# Editing a nanobody against a VapC toxin

The starting design is a 114-residue nanobody (VHH) set against a largely helical patch on a type II toxin-antitoxin system VapC family toxin from Candidatus Woesearchaeota. Every structure and outcome here is a computed prediction, and none is an assay result.

Target: MRYFFDTYALVEIAEGSLSYEKYLESDAVTLKDNLAELYYFLLKKYDDKTADFFLDKFSKIAVELPITFIAKAMIFKHNHTKTRFSYIDCLGYIYSLENKRIFLTGDRAFEGMENVELVR

Starting nanobody: DVQLQESGGGLVQAGGSLRLSCAASGSTDSIIIRGWWRQAPGKEREFVARISVSGKTNLADSVKGRFTISIDSAENTLALQMNRLKPEDTAVYYCFARAERSYWGQGTQVTVSS

Modelled complex:
């Protein structure tokens, strides 16, 4: 199984969530934007040492977002204004669809959507 | 490799206090987060408290104001002070350490009688 880790998944993995343990050895990628969100979350909740540790750990699975995906992601966001997906949510979701990776998240806003594995 | 050993569990009346301890041994320099989780019968394990290497703490909403987490660096032990205990706090309490992977103790039973 090939995954995309959204920020929710990155946080759960960093905090050692039991429901996310099976994904630790998966073929996964994430965006630098998701890592920025992770870092800021860990900096606020913990400290810079914790944030640095997990940034270093996940930097090894970071991928570049092709420019052509920006338009697709923002069109997707525009067509889903009621759900109020964040900018980064849409980038990761579209990247996942285009690269045939399962979008791993616990955000209930994605419940029932194509290509999503919802884990809380 | 990290090994965790809890102590301090037991039976206490509602309104009482207990102090749990967790001794860590092995590759303890690698630990970035320490904490406590608990599991009541028939329920999933739930977060209670965690503390970072810098000493910043986070507690579950259900225990804020009643529980305190701390590290005794001289003894390399993690503590959970539990005050004003309620029957709902009855659970097995697990010591937790996050490094490259997660490590768990075997758990200590806390029972709060009404």
């Amino acid at each position: 199984m090939r995954y995309f880790f959204d920020t929710y998944a990155l946080v759960e993995i960093a905090e050692g969530s039991l429901s996310y343990e099976k994904y630790l050895e998966s073929d996964a990628v994430t965006l630098k934007d998701n890592l920025a969100e992770l870092y800021y979350f860990l900096l606020k909740k913990y400290d810079d040492k914790t944030a640095d540790f997990f940034l270093d750990k996940f930097s090894k699975i970071a991928v570049e977002l092709p420019i052509t995906f920006i338009a697709k992601a923002m069109i997707f966001k525009h067509n889903h204004t009621k759900t109020r997906f964040s900018y980064i949510d849409c980038l990761g979701y579209i990247y996942s669809l285009e690269n045939k990776r399962i979008f791993l998240t616990g955000d209930r806003a994605f419940e029932g959507m194509e290509n999503v594995e919802l884990v809380r | 490799d990290v090994q965790l050993q809890e102590s301090g569990g037991g039976l206490v009346q509602a309104g009482g206090s207990l102090r749990l301890s967790c001794a860590a041994s092995g590759s303890t320099d690698s630990i970035i987060i320490r904490g406590w989780w608990r599991q009541a019968p028939g329920k999933e394990r739930e977060f209670v408290a965690r503390i970072s290497v810098s000493g910043k703490t986070n507690l579950a909403d259900s225990v804020k104001g009643r529980f305190t987490i701390s590290i005794d660096s001289a003894e390399n032990t993690l503590a959970l002070q539990m005050n004003r205990l309620k029957p709902e706090d009855t659970a097995v309490y697990y010591c937790f350490a996050r490094a490259e992977r997660s490590y768990w103790g075997q758990g200590t039973q806390v029972t709060v009688s009404s």

Numbering runs sequentially along each chain, without an antibody scheme. The nanobody's CDR1 rests on the target's Tyr46, Thr50, Phe53 and Phe54, while CDR2 covers the stretch around Tyr46 and Asp47. CDR3 reaches from the target's Ile13 to Lys57, and the framework leans on its Leu18.

Each round edits the reference, meaning the best design so far, and is judged against it.

## Round 1: Ser54 to Asn, Asn58 to Tyr, Arg98 to Val

The calculation strongly disfavors these three edits and yields no reliable pose. In the reference, CDR2's Ser54 hydrogen-bonds to target Asp47, and Asn58 rests on target Lys45. CDR3's Arg98 bonds to the target backbone at Ile13 and Ala14 and touches Phe54. With no new contacts to inspect, no single edit can be blamed.

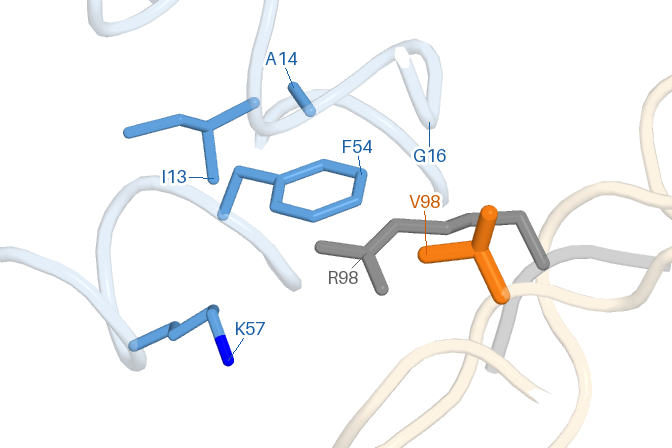
Arg98 to Val near target Ile13, Ala14 and Phe54, with the old side chain gray, the new one orange and target residues blue. Each close-up shows one of several predicted models, with close polar atoms joined by dashes; the text counts only contacts that most of the models share.

## Round 2: Ser52 to Asn

With Asn at this CDR2 position, the modelled interaction gets weaker. Asn keeps serine's contacts with target Tyr46 and Asp47 and adds a hydrogen bond to Thr50. But the binder's Val53 leaves target Lys49, and its Ser54 loses packing and a backbone bond to Asp47. The longer side chain may gain its bond by displacing the loop.

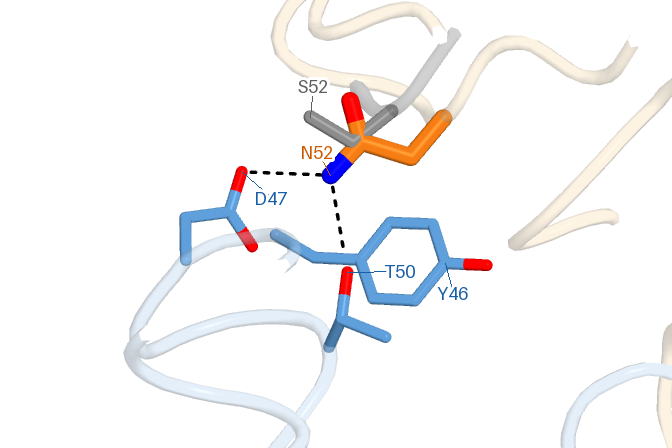
Ser52 to Asn with target Tyr46, Asp47 and Thr50.

## Round 3: Ile32 to Leu, Ser52 to Asp

This pair is heavily disfavored, and the complex can no longer be modelled with confidence. Leu reshapes a CDR1 side chain that lay against target Thr50, Phe53 and Phe54. Asp puts negative charge where serine bonded to the target's negative Asp47. Repulsion is plausible, though either edit could be responsible.

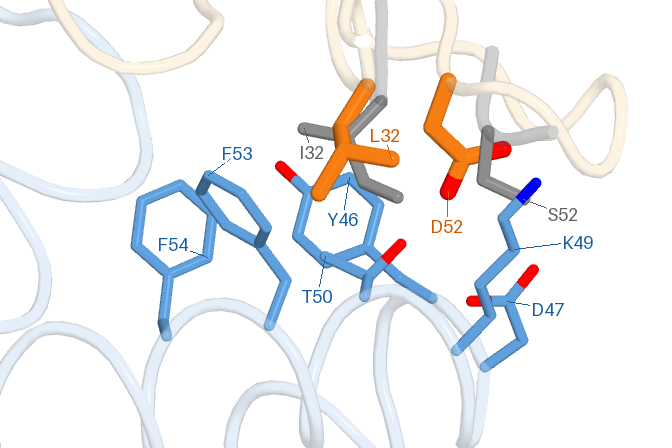
Ile32 to Leu and Ser52 to Asp near target Asp47, Thr50, Phe53 and Phe54.

## Round 4: Arg50 to Gln

Gln in CDR2 leaves the modelled interaction about unchanged, so the reference stays. It preserves arginine's packing and hydrogen bond with target Tyr46. The salt bridge to target Glu15 goes, but so does a positive charge close to target Lys45, and the two effects may cancel.

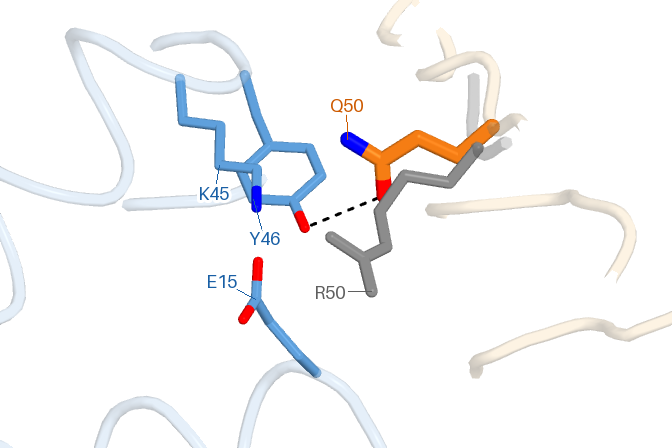
Arg50 to Gln with target Glu15, Lys45 and Tyr46.

## Round 5: Ser54 to Thr, Phe96 to Tyr, Arg98 to Leu

Predicted binding falls sharply with this trio, and no dependable pose emerges. Thr adds a methyl beside target Asp47, Tyr adds a hydroxyl to the CDR3 ring on target Gly16, and Leu cannot make arginine's side-chain hydrogen bonds. Their separate effects are unknown.

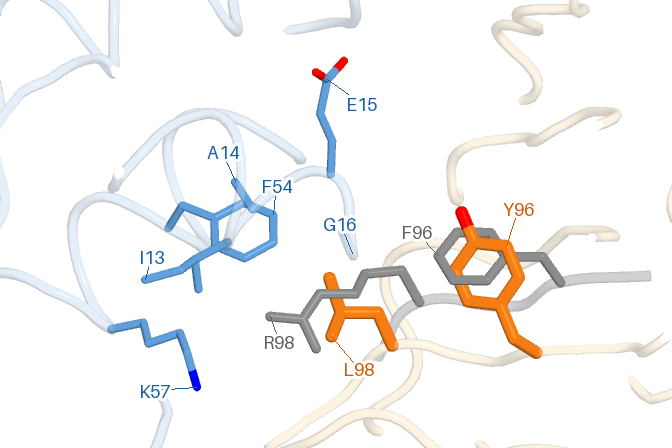
Arg98 to Leu and Phe96 to Tyr near target Ile13, Ala14, Gly16 and Phe54.

## Round 6: Ile33 to Trp, Arg50 to Lys, Ser52 to Lys

The calculation comes down hard against this combination, leaving the nanobody's placement uncertain. All three original residues touch target Tyr46, and CDR1's Ile33 also meets Thr50. A bulky Trp and a long Lys52 could crowd that shared surface, but this is an inference.

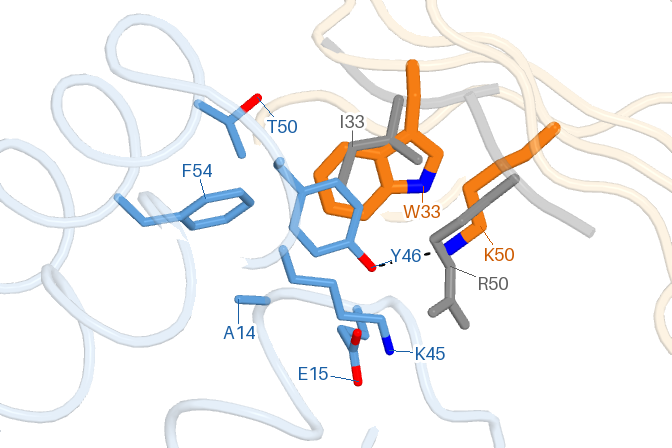
Ile33 to Trp and Arg50 to Lys near target Glu15, Tyr46 and Thr50.

## Round 7: Ser102 to Tyr

With Tyr in CDR3, the modelled interaction gets stronger, and this design becomes the reference. Serine only grazed target Gly16 and Glu21. Tyrosine packs against both and against Leu24, and hydrogen-bonds to the backbone of Ile13 and Ser17. A ring with a polar tip seems to fill an underused site, outweighing a few contacts lost by the binder's Arg50 and Lys56.

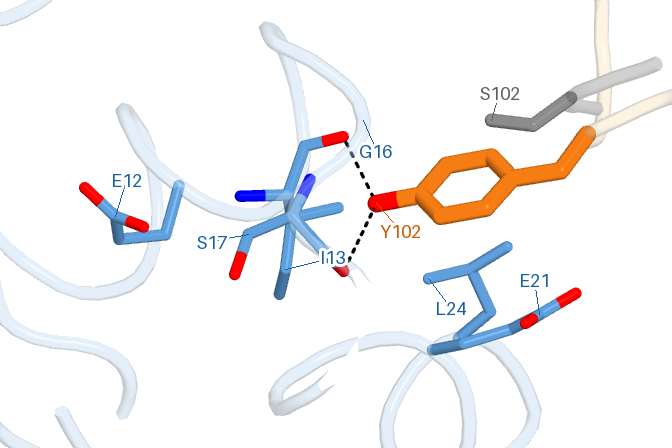
Ser102 to Tyr with target Ile13, Gly16, Ser17, Glu21 and Leu24.

## Round 8: Ala99 to Asp

This lone CDR3 edit is strongly disfavored, with no trustworthy pose. Alanine only brushes target Phe53, so lost contacts hardly explain the result. A larger, charged group may be costly beside that aromatic ring, or may disturb the loop.

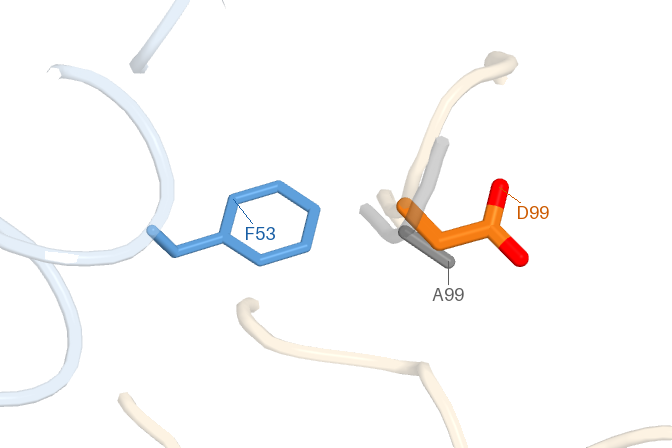
Ala99 to Asp near target Phe53.

## Round 9: Ile32 to Asn, Ile33 to Met, Tyr102 to Arg

The modelled interaction becomes much weaker, and the calculation cannot settle on a pose. Asn turns the contact with target Phe53 and Phe54 polar, Met alters the side chain beside target Tyr46, and Arg removes the ring on target Gly16 and Leu24. Lost packing at either end is a likely cause.

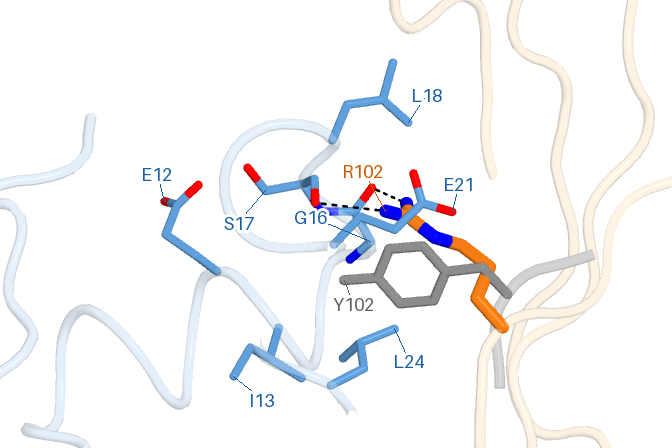
Tyr102 to Arg near target Gly16, Ser17, Glu21 and Leu24.

## Round 10: Ser52 to Thr, Lys56 to Val, Ala99 to Gly

The calculation favors this set, and all three edits enter the reference. Thr keeps serine's contacts with target Tyr46 and Asp47. Val packs against both, where lysine met only Tyr46, and Gly stays marginal to target Phe53. Compact, branched side chains may suit this part of CDR2.

Elsewhere, the binder's Arg50 regains its bond to target Tyr46, and Trp104 gains one to target Glu21. Ile33 and Val53 lose their packing.

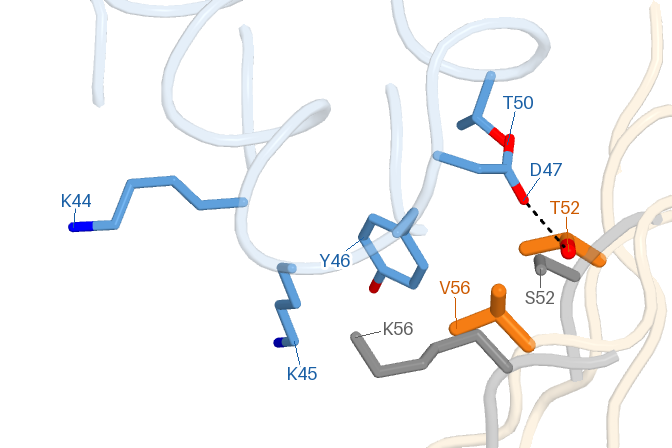
Ser52 to Thr and Lys56 to Val with target Tyr46 and Asp47.

## Round 11: Thr52 to Leu, Ser54 to Gly

These edits make the modelled interaction far weaker. Leu packs against target Tyr46 and Thr50 but cannot keep threonine's hydrogen bond to Asp47. Position 54 has little target contact before or after. The missing hydroxyl at 52 is the clearer suspect, although glycine could also loosen the loop.

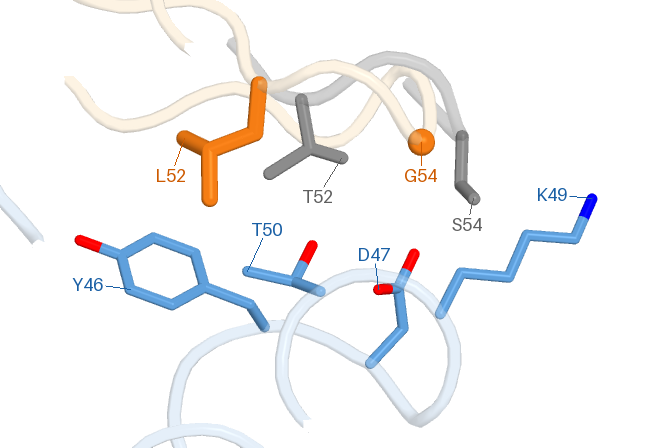
Thr52 to Leu and Ser54 to Gly with target Tyr46, Asp47, Lys49 and Thr50.

## Round 12: Arg101 to His

The calculation is essentially indifferent to His here, and it is not carried forward. Arginine skims target Leu24 and histidine skims Glu25, which suggests that this CDR3 position lies at the edge of the interface.

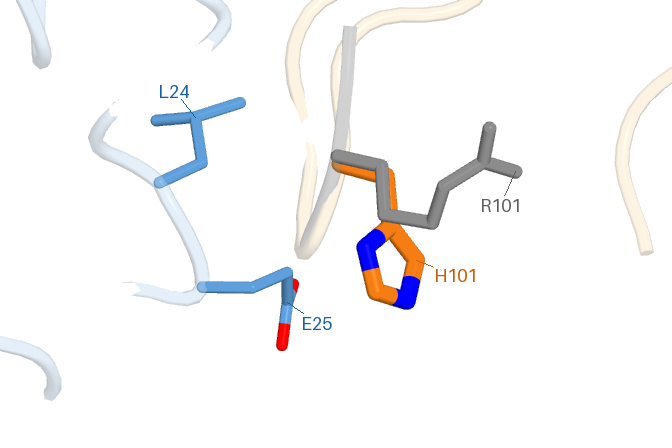
Arg101 to His with target Leu24 and Glu25.

## Round 13: Arg50 to Tyr, Phe96 to Ser

Together these are disfavored by a wide margin. Tyr still packs against target Tyr46 and bonds to the backbone of Lys45, but drops arginine's bonds to Tyr46 and the Glu15 backbone. The binder's Val56 also loses its packing. Ser gives up phenylalanine's hold on target Gly16. Crowding at 50 and a gap at 96 could both contribute.

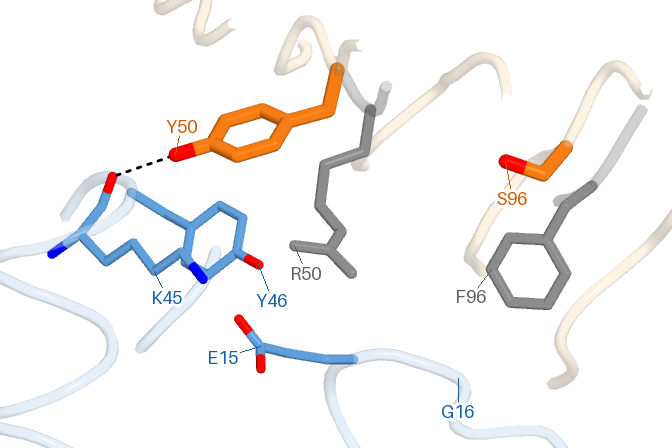
Arg50 to Tyr and Phe96 to Ser with target Glu15, Gly16, Lys45 and Tyr46.

## Round 14: Thr52 to Ser, Val56 to Lys

Restoring these two starting residues weakens the modelled interaction. Ser keeps threonine's contacts, while Lys trades packing on target Asp47 for a bond to the Tyr46 backbone. The binder's Trp104 loses its bond to target Glu21, though some earlier contacts return. Since Gly99 remains, the comparison supports Thr52 and Val56 as a pair, without separating them.

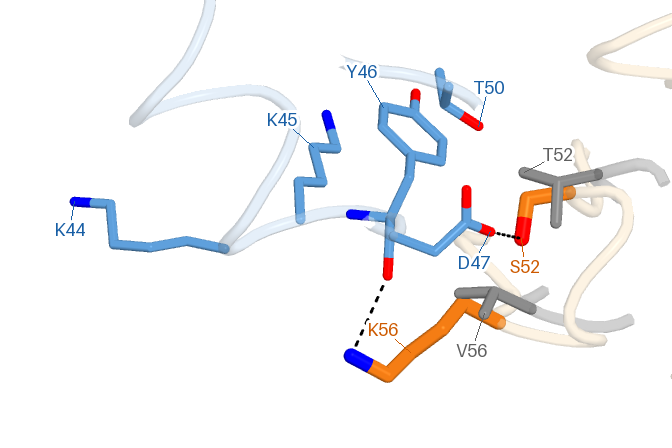
Thr52 to Ser and Val56 to Lys with target Tyr46 and Asp47.

## Round 15: Val53 to Ser, Arg98 to Val

This pair is favored by the calculation and joins the reference. Ser53 hydrogen-bonds to target Lys49, which valine scarcely reached. Val98 keeps the packing on target Phe54, giving up arginine's backbone bonds but removing a positive charge near target Lys57. The binder's Ile32 gains contact with Lys49, while its Glu100 loses a salt bridge to Lys57.

Either edit may drive the gain. Val98 also appeared in round 1, so its effect depends on context or the other edits caused that setback.

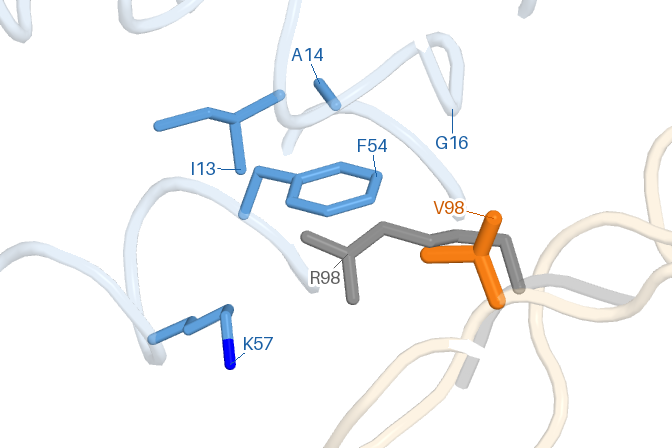
Arg98 to Val with target Ile13, Ala14, Phe54 and Lys57.

## Round 16: Ile32 to Val, Tyr102 to Ser

With both side chains shortened, the modelled interaction gets weaker. Val still meets target Phe53 and Phe54 but no longer Lys49 or Thr50. Ser loses tyrosine's packing and backbone bonds. That fits round 7, though Val32 may share the cost.

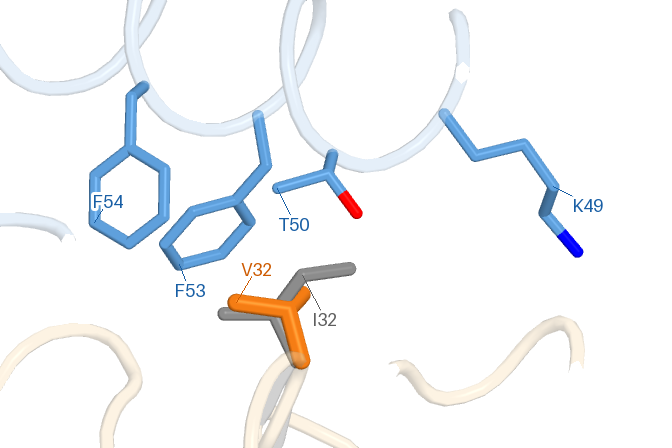
Ile32 to Val with target Lys49, Thr50, Phe53 and Phe54.

## The final design

The best design is the one from round 15, carrying Thr52, Ser53, Val56, Val98, Gly99 and Tyr102. Its predicted binding is far stronger than the start's, and its interface is modelled with confidence.

Final nanobody: DVQLQESGGGLVQAGGSLRLSCAASGSTDSIIIRGWWRQAPGKEREFVARITSSGVTNLADSVKGRFTISIDSAENTLALQMNRLKPEDTAVYYCFAVGERYYWGQGTQVTVSS

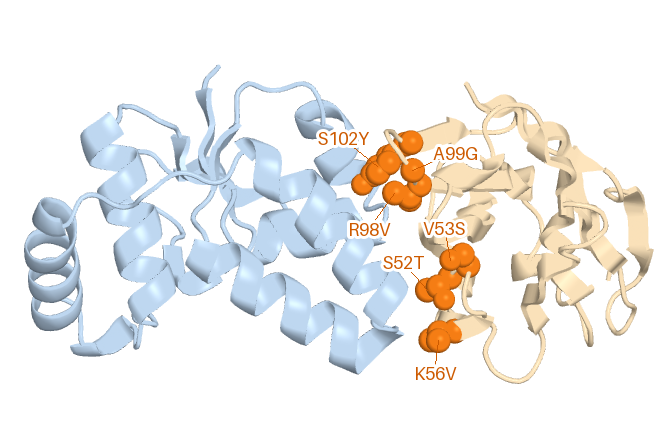
The final complex, with the target pale blue, the binder pale orange and side chains that differ from the start as orange spheres.

## What this target wants

The predictions favor tyrosine at binder position 102, packing against target Gly16, Glu21 and Leu24 while bonding to nearby backbone. This is the only gain traced to a single edit. Alongside it, the binder's Phe96 covers target Gly16, and framework Trp37, Arg45 and Trp104 meet target Leu18.

Around target Tyr46 and Asp47, the calculation prefers a small hydroxyl side chain at binder position 52, with Thr52 and Val56 the best pairing tried. Position 50 accepts Arg or Gln, both able to bond to Tyr46. Along the target helix from Lys49 to Phe54, the favored arrangement is nonpolar Ile32 and Val98, with polar Ser53 reaching Lys49.

The predictions argue against Asp at binder position 99, where Ala and Gly are accommodated, and against Asn at 52. Other large or charged residues at 52, and replacements for Ile32, Ile33 or Phe96, also look risky, although they were tried only in combination.